Student: The target is a bacterial single-stranded DNA-binding protein: MNNITNDCRFLGRLVSDPNLIKTKNDVDLVTFTLAIPEYRKERTGEKKRNVSYFDFEAWDTGATTIAKYSRKGDEIFVHASARPNNWTDKAGRKNYQVKFRVKEFKLFNYHSDDKETGDTQEEEVTQEEFNTV

The starting minibinder, 82 residues long, is: GYKIIELVIDPKTEKEGDEFADEFLEIIKKTPRQAINILSSLVDIARYDGDFDDFIKFAKKAFKKRGMDEELSFLESAEKNQ

Co-folded model of the target and the binder:
Amino acid sequence: MNNITNDCRFLGRLVSDPNLIKTKNDVDLVTFTLAIPEYRKERTGEKKRNVSYFDFEAWDTGATTIAKYSRKGDEIFVHASARPNNWTDKAGRKNYQVKFRVKEFKLFNYHSDDKETGDTQEEEVTQEEFNTV
Amino acid sequence: GYKIIELVIDPKTEKEGDEFADEFLEIIKKTPRQAINILSSLVDIARYDGDFDDFIKFAKKAFKKRGMDEELSFLESAEKNQ
């Protein structure tokens, strides 16, 4: 039975290469931003495209996999939990941010661990990272 | 990879706090919009896998010296909510 109380799904493209932060203990963190297009049909019949940008983080083997195989412009599907990141600054202003912690993902474009330029390689569905905490 | 996680888990000196701040700035150089979200994740590492009190102490000093007021405010808020 899946936990559905905080379950977000996104299909988008990386706006930049993932930012991998490595640890000695295999506790790795990757961060990235996805561009997520939305399409609306205007009254004139024209389609209008808007793009939303959201920040993501992944941990451990998911972080290493995303960092190794994803680059700017690549499409990725993610299941994530929304995590609040709120604080009050010195001026008393409240800041409300959200980040998304990746639970599972699917990559559609694979690159080697160097700057290999994109082949049209479509790999089979990759390993999903499970973090059910 | 980056040495920053060692500087989060077990910092022992003010110099290591300065090194943390320098490494943090390099990490966010290309993705400055992610700065607070990245810092939040590093604070979590310190809180659950490291010495939170030492990390916060040294990181606050280093951020203050560098005029990183928003990041400093975030750390102060995180310290208060500990």

Where do they meet?

Tutor: Mostly on the target's strands. The binder's second helix lies across target T31, T33, D55, E57, W59, N85 and K99. Its fourth helix meets target W87, D89 and K90, and its first strand sits by target I21, T23 and K24. All structures and binding outcomes here are computed estimates, and none has been measured. Each variant is compared with the template, the best design so far.

Student: Binder I27, in the first helix, packs against target I21. Gain, loss or no change from I27A?

Tutor: A predicted loss, with no reliable placement on the target. Alanine is probably too short to maintain that hydrophobic contact.

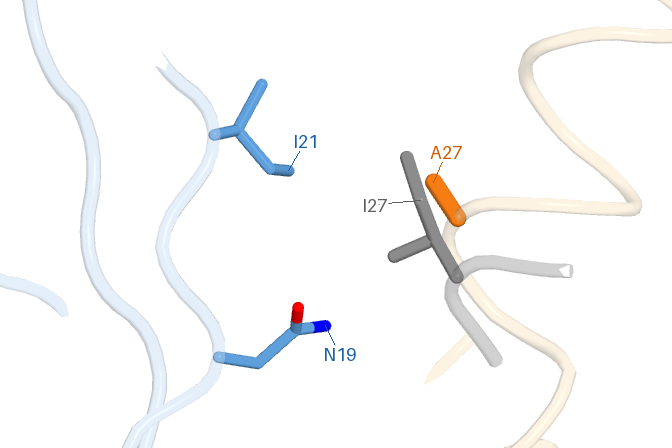
I27A near target N19 and I21, with the old side chain gray, the new one orange and target residues blue. Dashes in these pictures mark polar contacts in a single prediction; only those that persist from model to model count as bonds in the text.

Student: Consider E6A, I27M, R33L and S73R together. Binder E6 and R33 form salt bridges with target K24 and D55, I27 meets target I21, and S73 meets target D89. Should these go into affinity maturation?

Tutor: No, they are predicted to undermine binding, and the pose is uncertain. Removing the charges behind those bridges could explain it, but no replacement can be blamed individually.

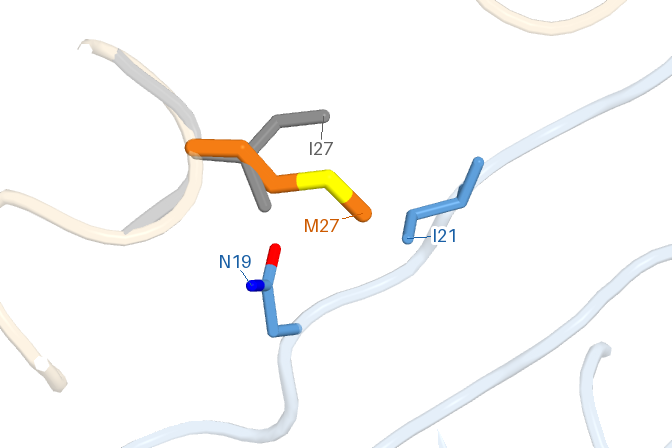
I27M near target N19 and I21, with the variant laid onto the earlier pose.

Student: Binder I45 rests on target W59, and S77 on target W87. Do I45V and S77D strengthen binding?

Tutor: No, predicted binding stays about the same, so the template stands. The smaller valine still reaches W59, while D77 trades the W87 contact for a hydrogen bond to the target's T88 backbone, perhaps an even exchange.

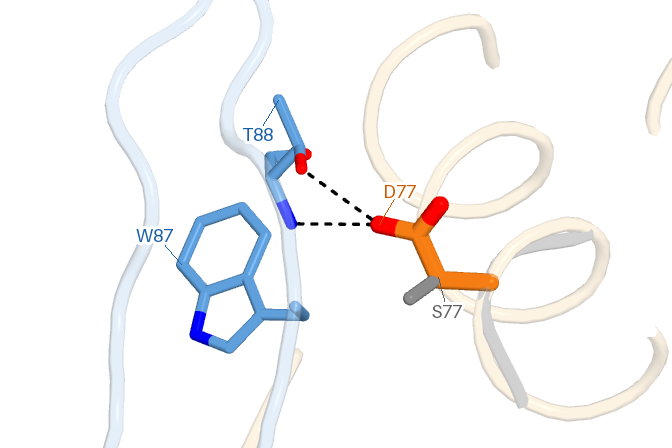
S77D near target W87 and T88, with the old binder laid onto the new pose.

Student: In the second helix, N37 hydrogen-bonds to target D55 and N85, and S40 to target N85 and K99. Is the N37L, S40Q variant worse than the template?

Tutor: Yes, far worse in the prediction, with no dependable pose. Leucine's side chain cannot hydrogen-bond, and glutamine may be too long for serine's place. Either could disrupt this polar network.

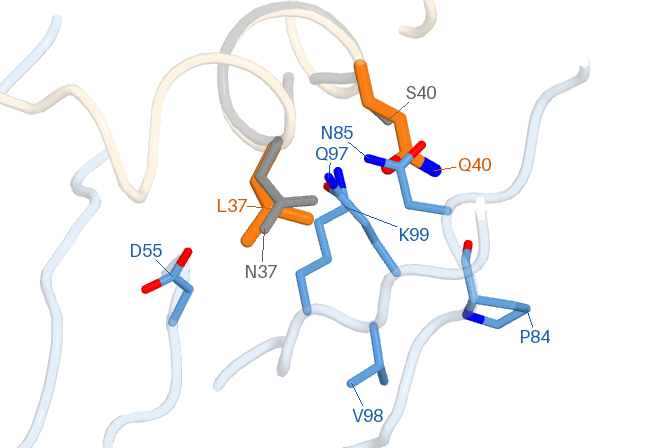
N37L and S40Q near target D55, N85 and K99, with the variant laid onto the earlier pose.

Student: What does I27Y do, at the binder's contact with target I21?

Tutor: It gives a predicted loss and an unsettled pose. With both alanine and tyrosine faring worse, the position seems to suit isoleucine's size and branched shape.

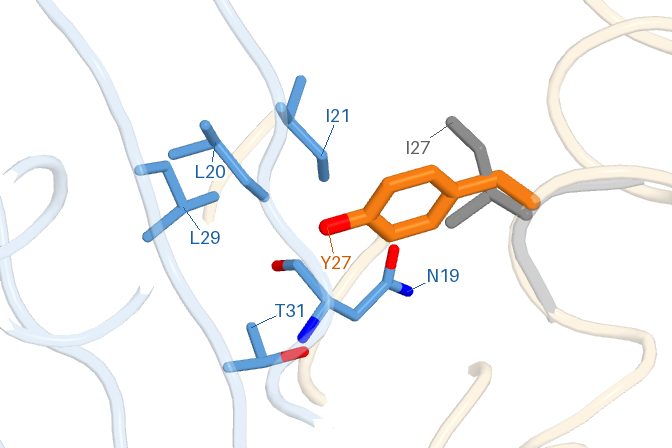
I27Y near target N19, I21 and L29, with the variant laid onto the earlier pose.

Student: Binder R33 hydrogen-bonds to target T33 and pairs with target D55. Is R33K worth taking forward?

Tutor: No, it is expected to weaken binding, and no trustworthy pose emerges. Lysine keeps the charge, so arginine's reach and its broad, hydrogen-bonding guanidinium group probably matter too.

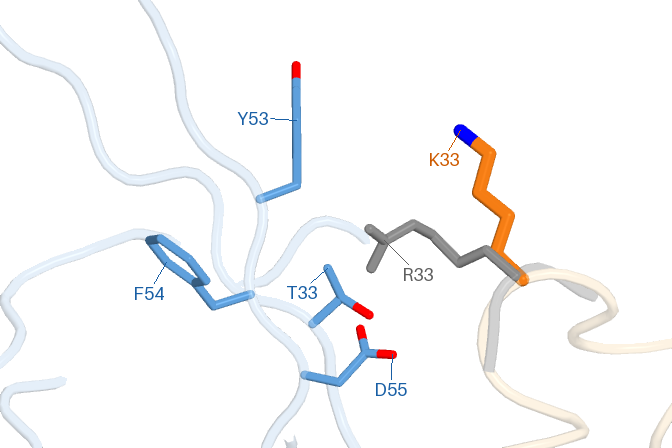
R33K near target T33 and D55.

Student: Binder L72, in the fourth helix, has no consistent target contact. Does L72W strengthen binding?

Tutor: No, predicted binding gets weaker and the placement becomes doubtful. The contacts don't explain this, though a bulky ring might disturb the binder's own packing.

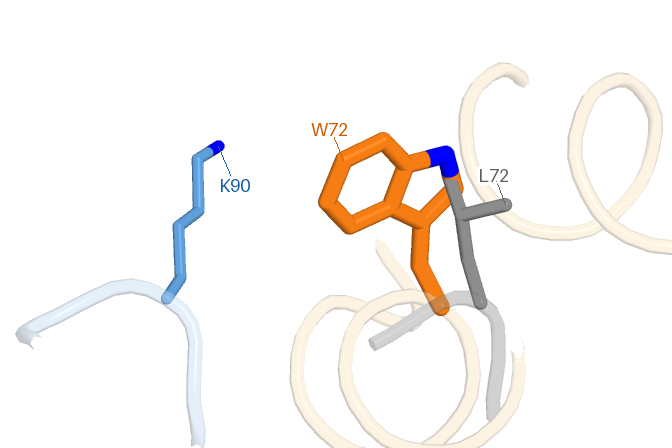
L72W near target K90.

Student: Binder Q34 hydrogen-bonds to target T31 and T33 and lies against target F32, while S77 touches target W87. Is the Q34M, S77V variant worse than the template?

Tutor: Yes, it is predicted to be much worse, without a clear pose. Methionine has roughly glutamine's length but lacks its amide, a plausible cause, although S77V may contribute.

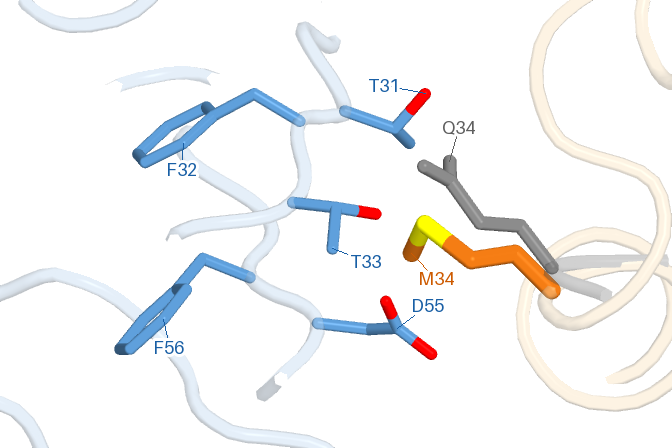
Q34M near target T31, F32 and T33.

Student: Now N37D with I45Q. Binder N37 bonds to target D55 and N85, and I45 packs on target W59. Gain, loss or no change?

Tutor: No predicted change to speak of, so neither is kept. D37 still bonds to N85 but sits near the like-charged D55, and Q45 still meets W59. The pose shifts: binder Y2 gains target L20, A67 and K68, while binder I5 loses its packing on target I21 and T23. Gains and costs may cancel.

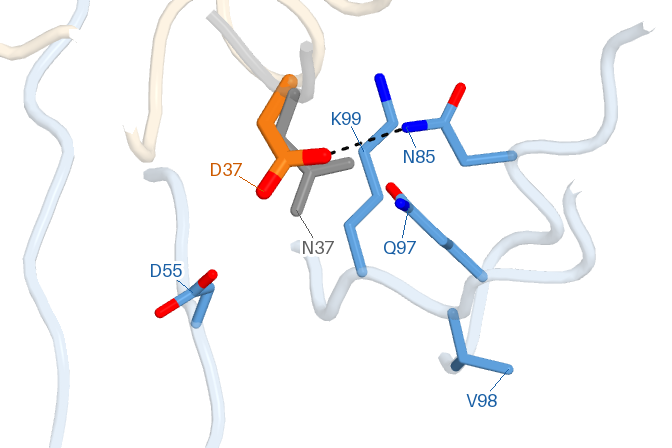
N37D near target D55, N85 and K99.

Student: The binder's T31, in a loop, only grazes target S16 and N19. Should T31I go into affinity maturation?

Tutor: No, it seems to undermine predicted binding, leaving the pose unresolved. Such faint contacts explain little, though those polar neighbors may prefer a hydroxyl.

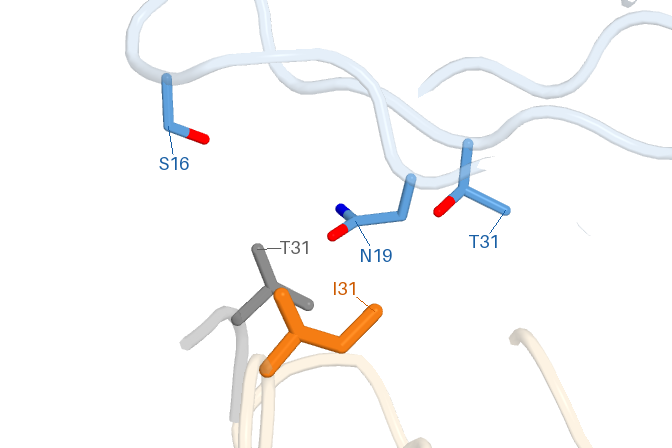
Binder T31I near target S16 and N19.

Student: Binder S40 hydrogen-bonds to target N85 and K99. Does S40L alone strengthen binding?

Tutor: No, computed binding gets far weaker, with no convincing placement. Leucine removes the hydroxyl and adds bulk. Alongside the variant containing S40Q, this suggests there is room only for something small.

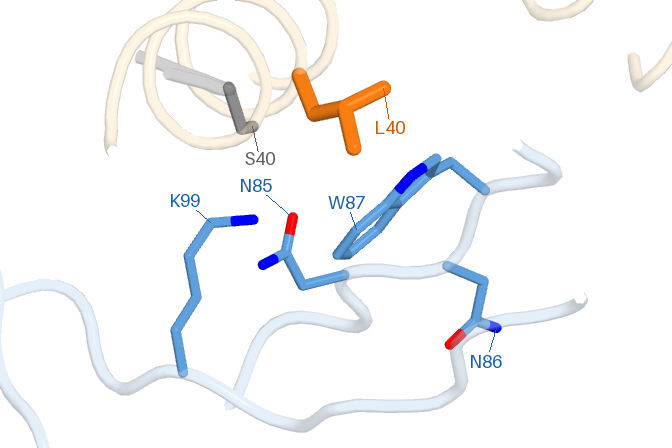
S40L near target N85, W87 and K99.

Student: Take I5T, R33L, S73F and F74T. Binder I5 packs on target I21 and T23, R33 pairs with target D55, and S73 and F74 meet target D89 and W87 respectively. Is this worse than the template?

Tutor: Yes, it is predicted to be worse, and its pose is uncertain. It gives up a salt bridge, an aromatic partner for W87 and hydrophobic bulk in the strand, and their effects cannot be separated.

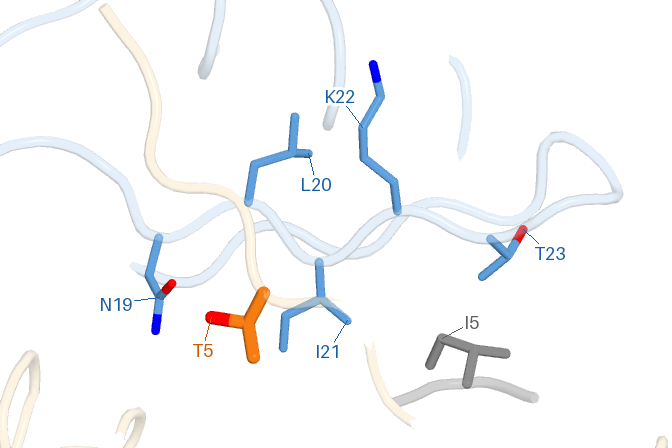
I5T near target I21 and T23, with the variant laid onto the earlier pose.

Student: Binder Y2 brushes target N19, L20 and K22, and Q34 bonds to target T31 and T33. Gain, loss or no change from Y2F with Q34F?

Tutor: A large predicted loss, with no reliable pose. Both variants that put a hydrophobic residue at 34 fare much worse, which points to the amide, but neither isolates it.

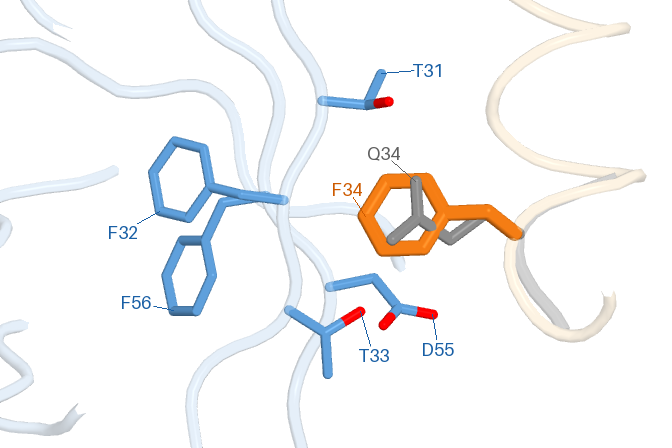
Q34F near target T31, F32 and T33.

Student: Binder I4, in the first strand, makes only a glancing contact with target I21. Should I4T go forward?

Tutor: Yes, it is predicted to boost binding greatly, and it becomes the template. T4 packs against target K22 in a shifted pose. Binder Y2 gains target L20, A67 and K68, while binder I5 loses its packing on target I21 and T23, and Q34 its bond to target T31. Threonine keeps the branching that suits strands while being smaller and more polar, which may let this strand settle better along the target's.

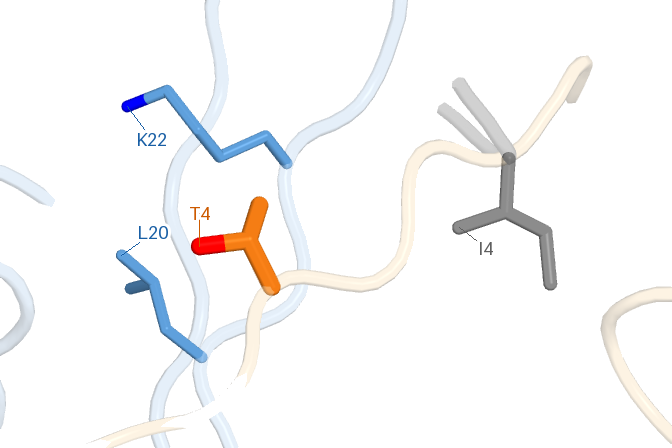
I4T near target L20 and K22, with the old binder laid onto the new pose.

Student: In this template, binder N37 bonds to target N85 and packs on target K99. Does N37D alone strengthen binding?

Tutor: No, predicted binding gets far weaker. The binder adopts a different pose, with D37 just skimming target V15. Repulsion from target D55 is a possible cause. Yet N37D was tolerated alongside I45Q in the earlier template, so its cost appears to depend on context.

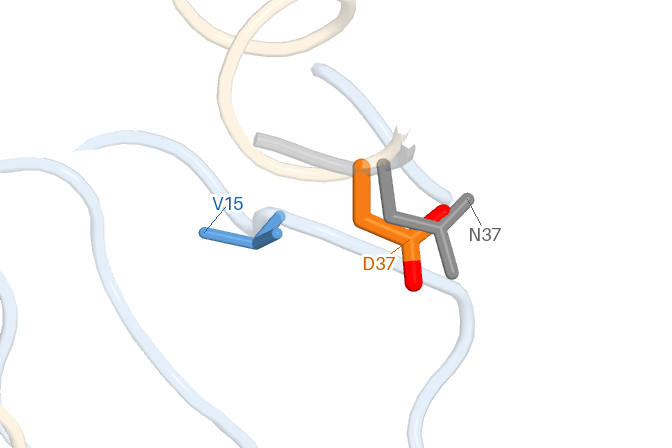
N37D near target V15, with the old binder laid onto the new pose.

Student: Next come I38T, I45V, D49E and M68K. Binder I38 packs on target I21 and T31, and I45 on target V27 and W59. D49 has a backbone hydrogen bond with target N25, and M68 has no lasting contact. Is this variant worse than the template?

Tutor: No, it is predicted to be better, and all four enter the template. T38 keeps target T31 but loses I21, V45 keeps both partners, and binder K68 stays clear. The longer E49 retains the N25 bond and reaches target V27. Binder I27 and T31 also engage target N19. These added contacts may help, but no single replacement earns the credit.

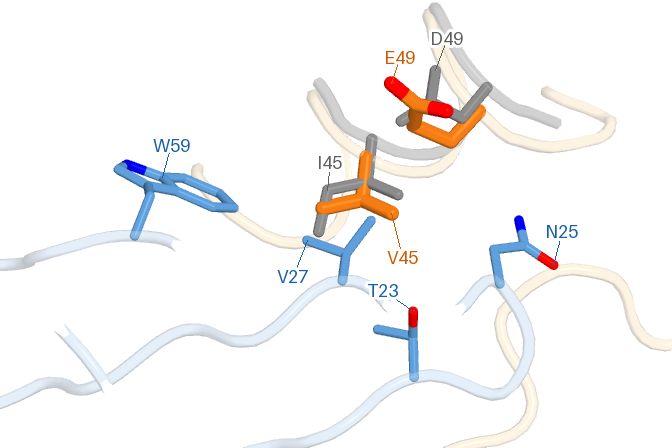
I45V and D49E near target N25, V27 and W59.

Student: Binder K3 bonds backbone to backbone with target L20. L7 does so with target K22 and K24, and packs on target I21. What comes of K3L with L7V?

Tutor: A predicted gain, and both join the template. The backbone bonds to L20 and K22 persist, as does the I21 packing, while binder residues 6 to 8 lose contacts with target K24. The contacts don't explain the gain, though valine's preference for an extended backbone might steady the pairing.

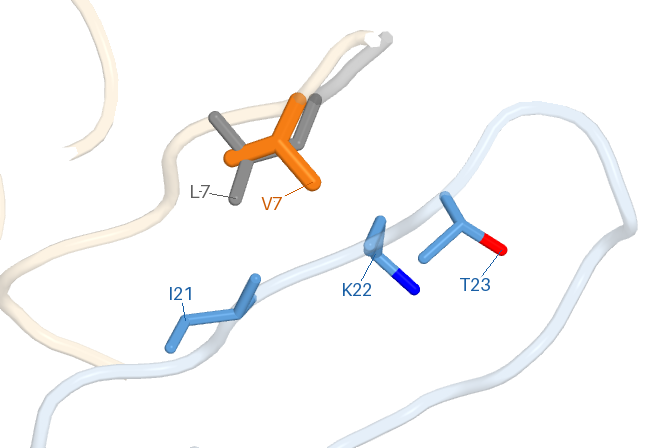
L7V near target I21, K22 and T23.

Student: Consider Y2K, A21I, V45I and F74Y. Binder Y2 lightly touches target D17, P18 and A67, and A21 has no regular contact. V45 packs on target V27 and W59, and F74 on target N85 and W87. Should these go into affinity maturation?

Tutor: No, they are predicted to undermine binding severely, so the template stands. Binder K2 and I21 make no stable target contact. I45 adds target T23 and L29, and Y74 hydrogen-bonds to N85, but binder T4 loses target K22. A disturbed first strand or strain within the binder might outweigh the additions, though the cause is not isolated.

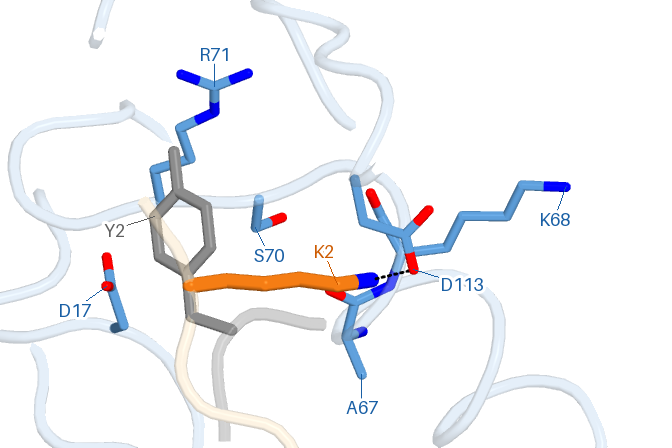
Y2K near target D17, A67 and K68.

Student: Which design is best overall?

Tutor: The one carrying K3L, I4T, L7V, I38T, I45V, D49E and M68K. It is predicted to bind far better than the start, with a confidently modelled interface: GYLTIEVVIDPKTEKEGDEFADEFLEIIKKTPRQAINTLSSLVDVARYEGDFDDFIKFAKKAFKKRGKDEELSFLESAEKNQ

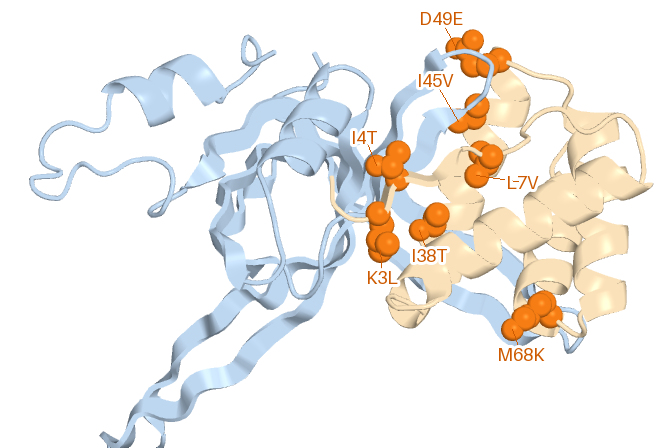
The final complex, with the target pale blue, the binder pale orange and side chains that differ from the start as orange spheres.

Student: So what does this target want from a binder?

Tutor: The predictions favor a strand that pairs with the target's backbone at L20 and K22, through binder residues 3, 5 and 7. Threonine at binder position 4 gives the clearest single gain. Nearby, isoleucine at 27 covers target I21, and threonine at 31 bonds to target N19.

In the center, they favor closely fitted polar side chains: binder R33 for target T33 and D55, Q34 for target T31 and T33, N37 for target D55 and N85, and the small S40 and S41 around target N85, E57 and K99. Hydrophobic packing flanks these, with binder V45 on target V27 and W59, and I36 and F74 on target W87. Positions 45 and 77 appear to allow some variation.

They argue against hydrophobic or bulky replacements in that polar center, lysine at 33, resizing 27, isoleucine at 31 and tryptophan at 72. Aspartate at 37, close to target D55, is a risk.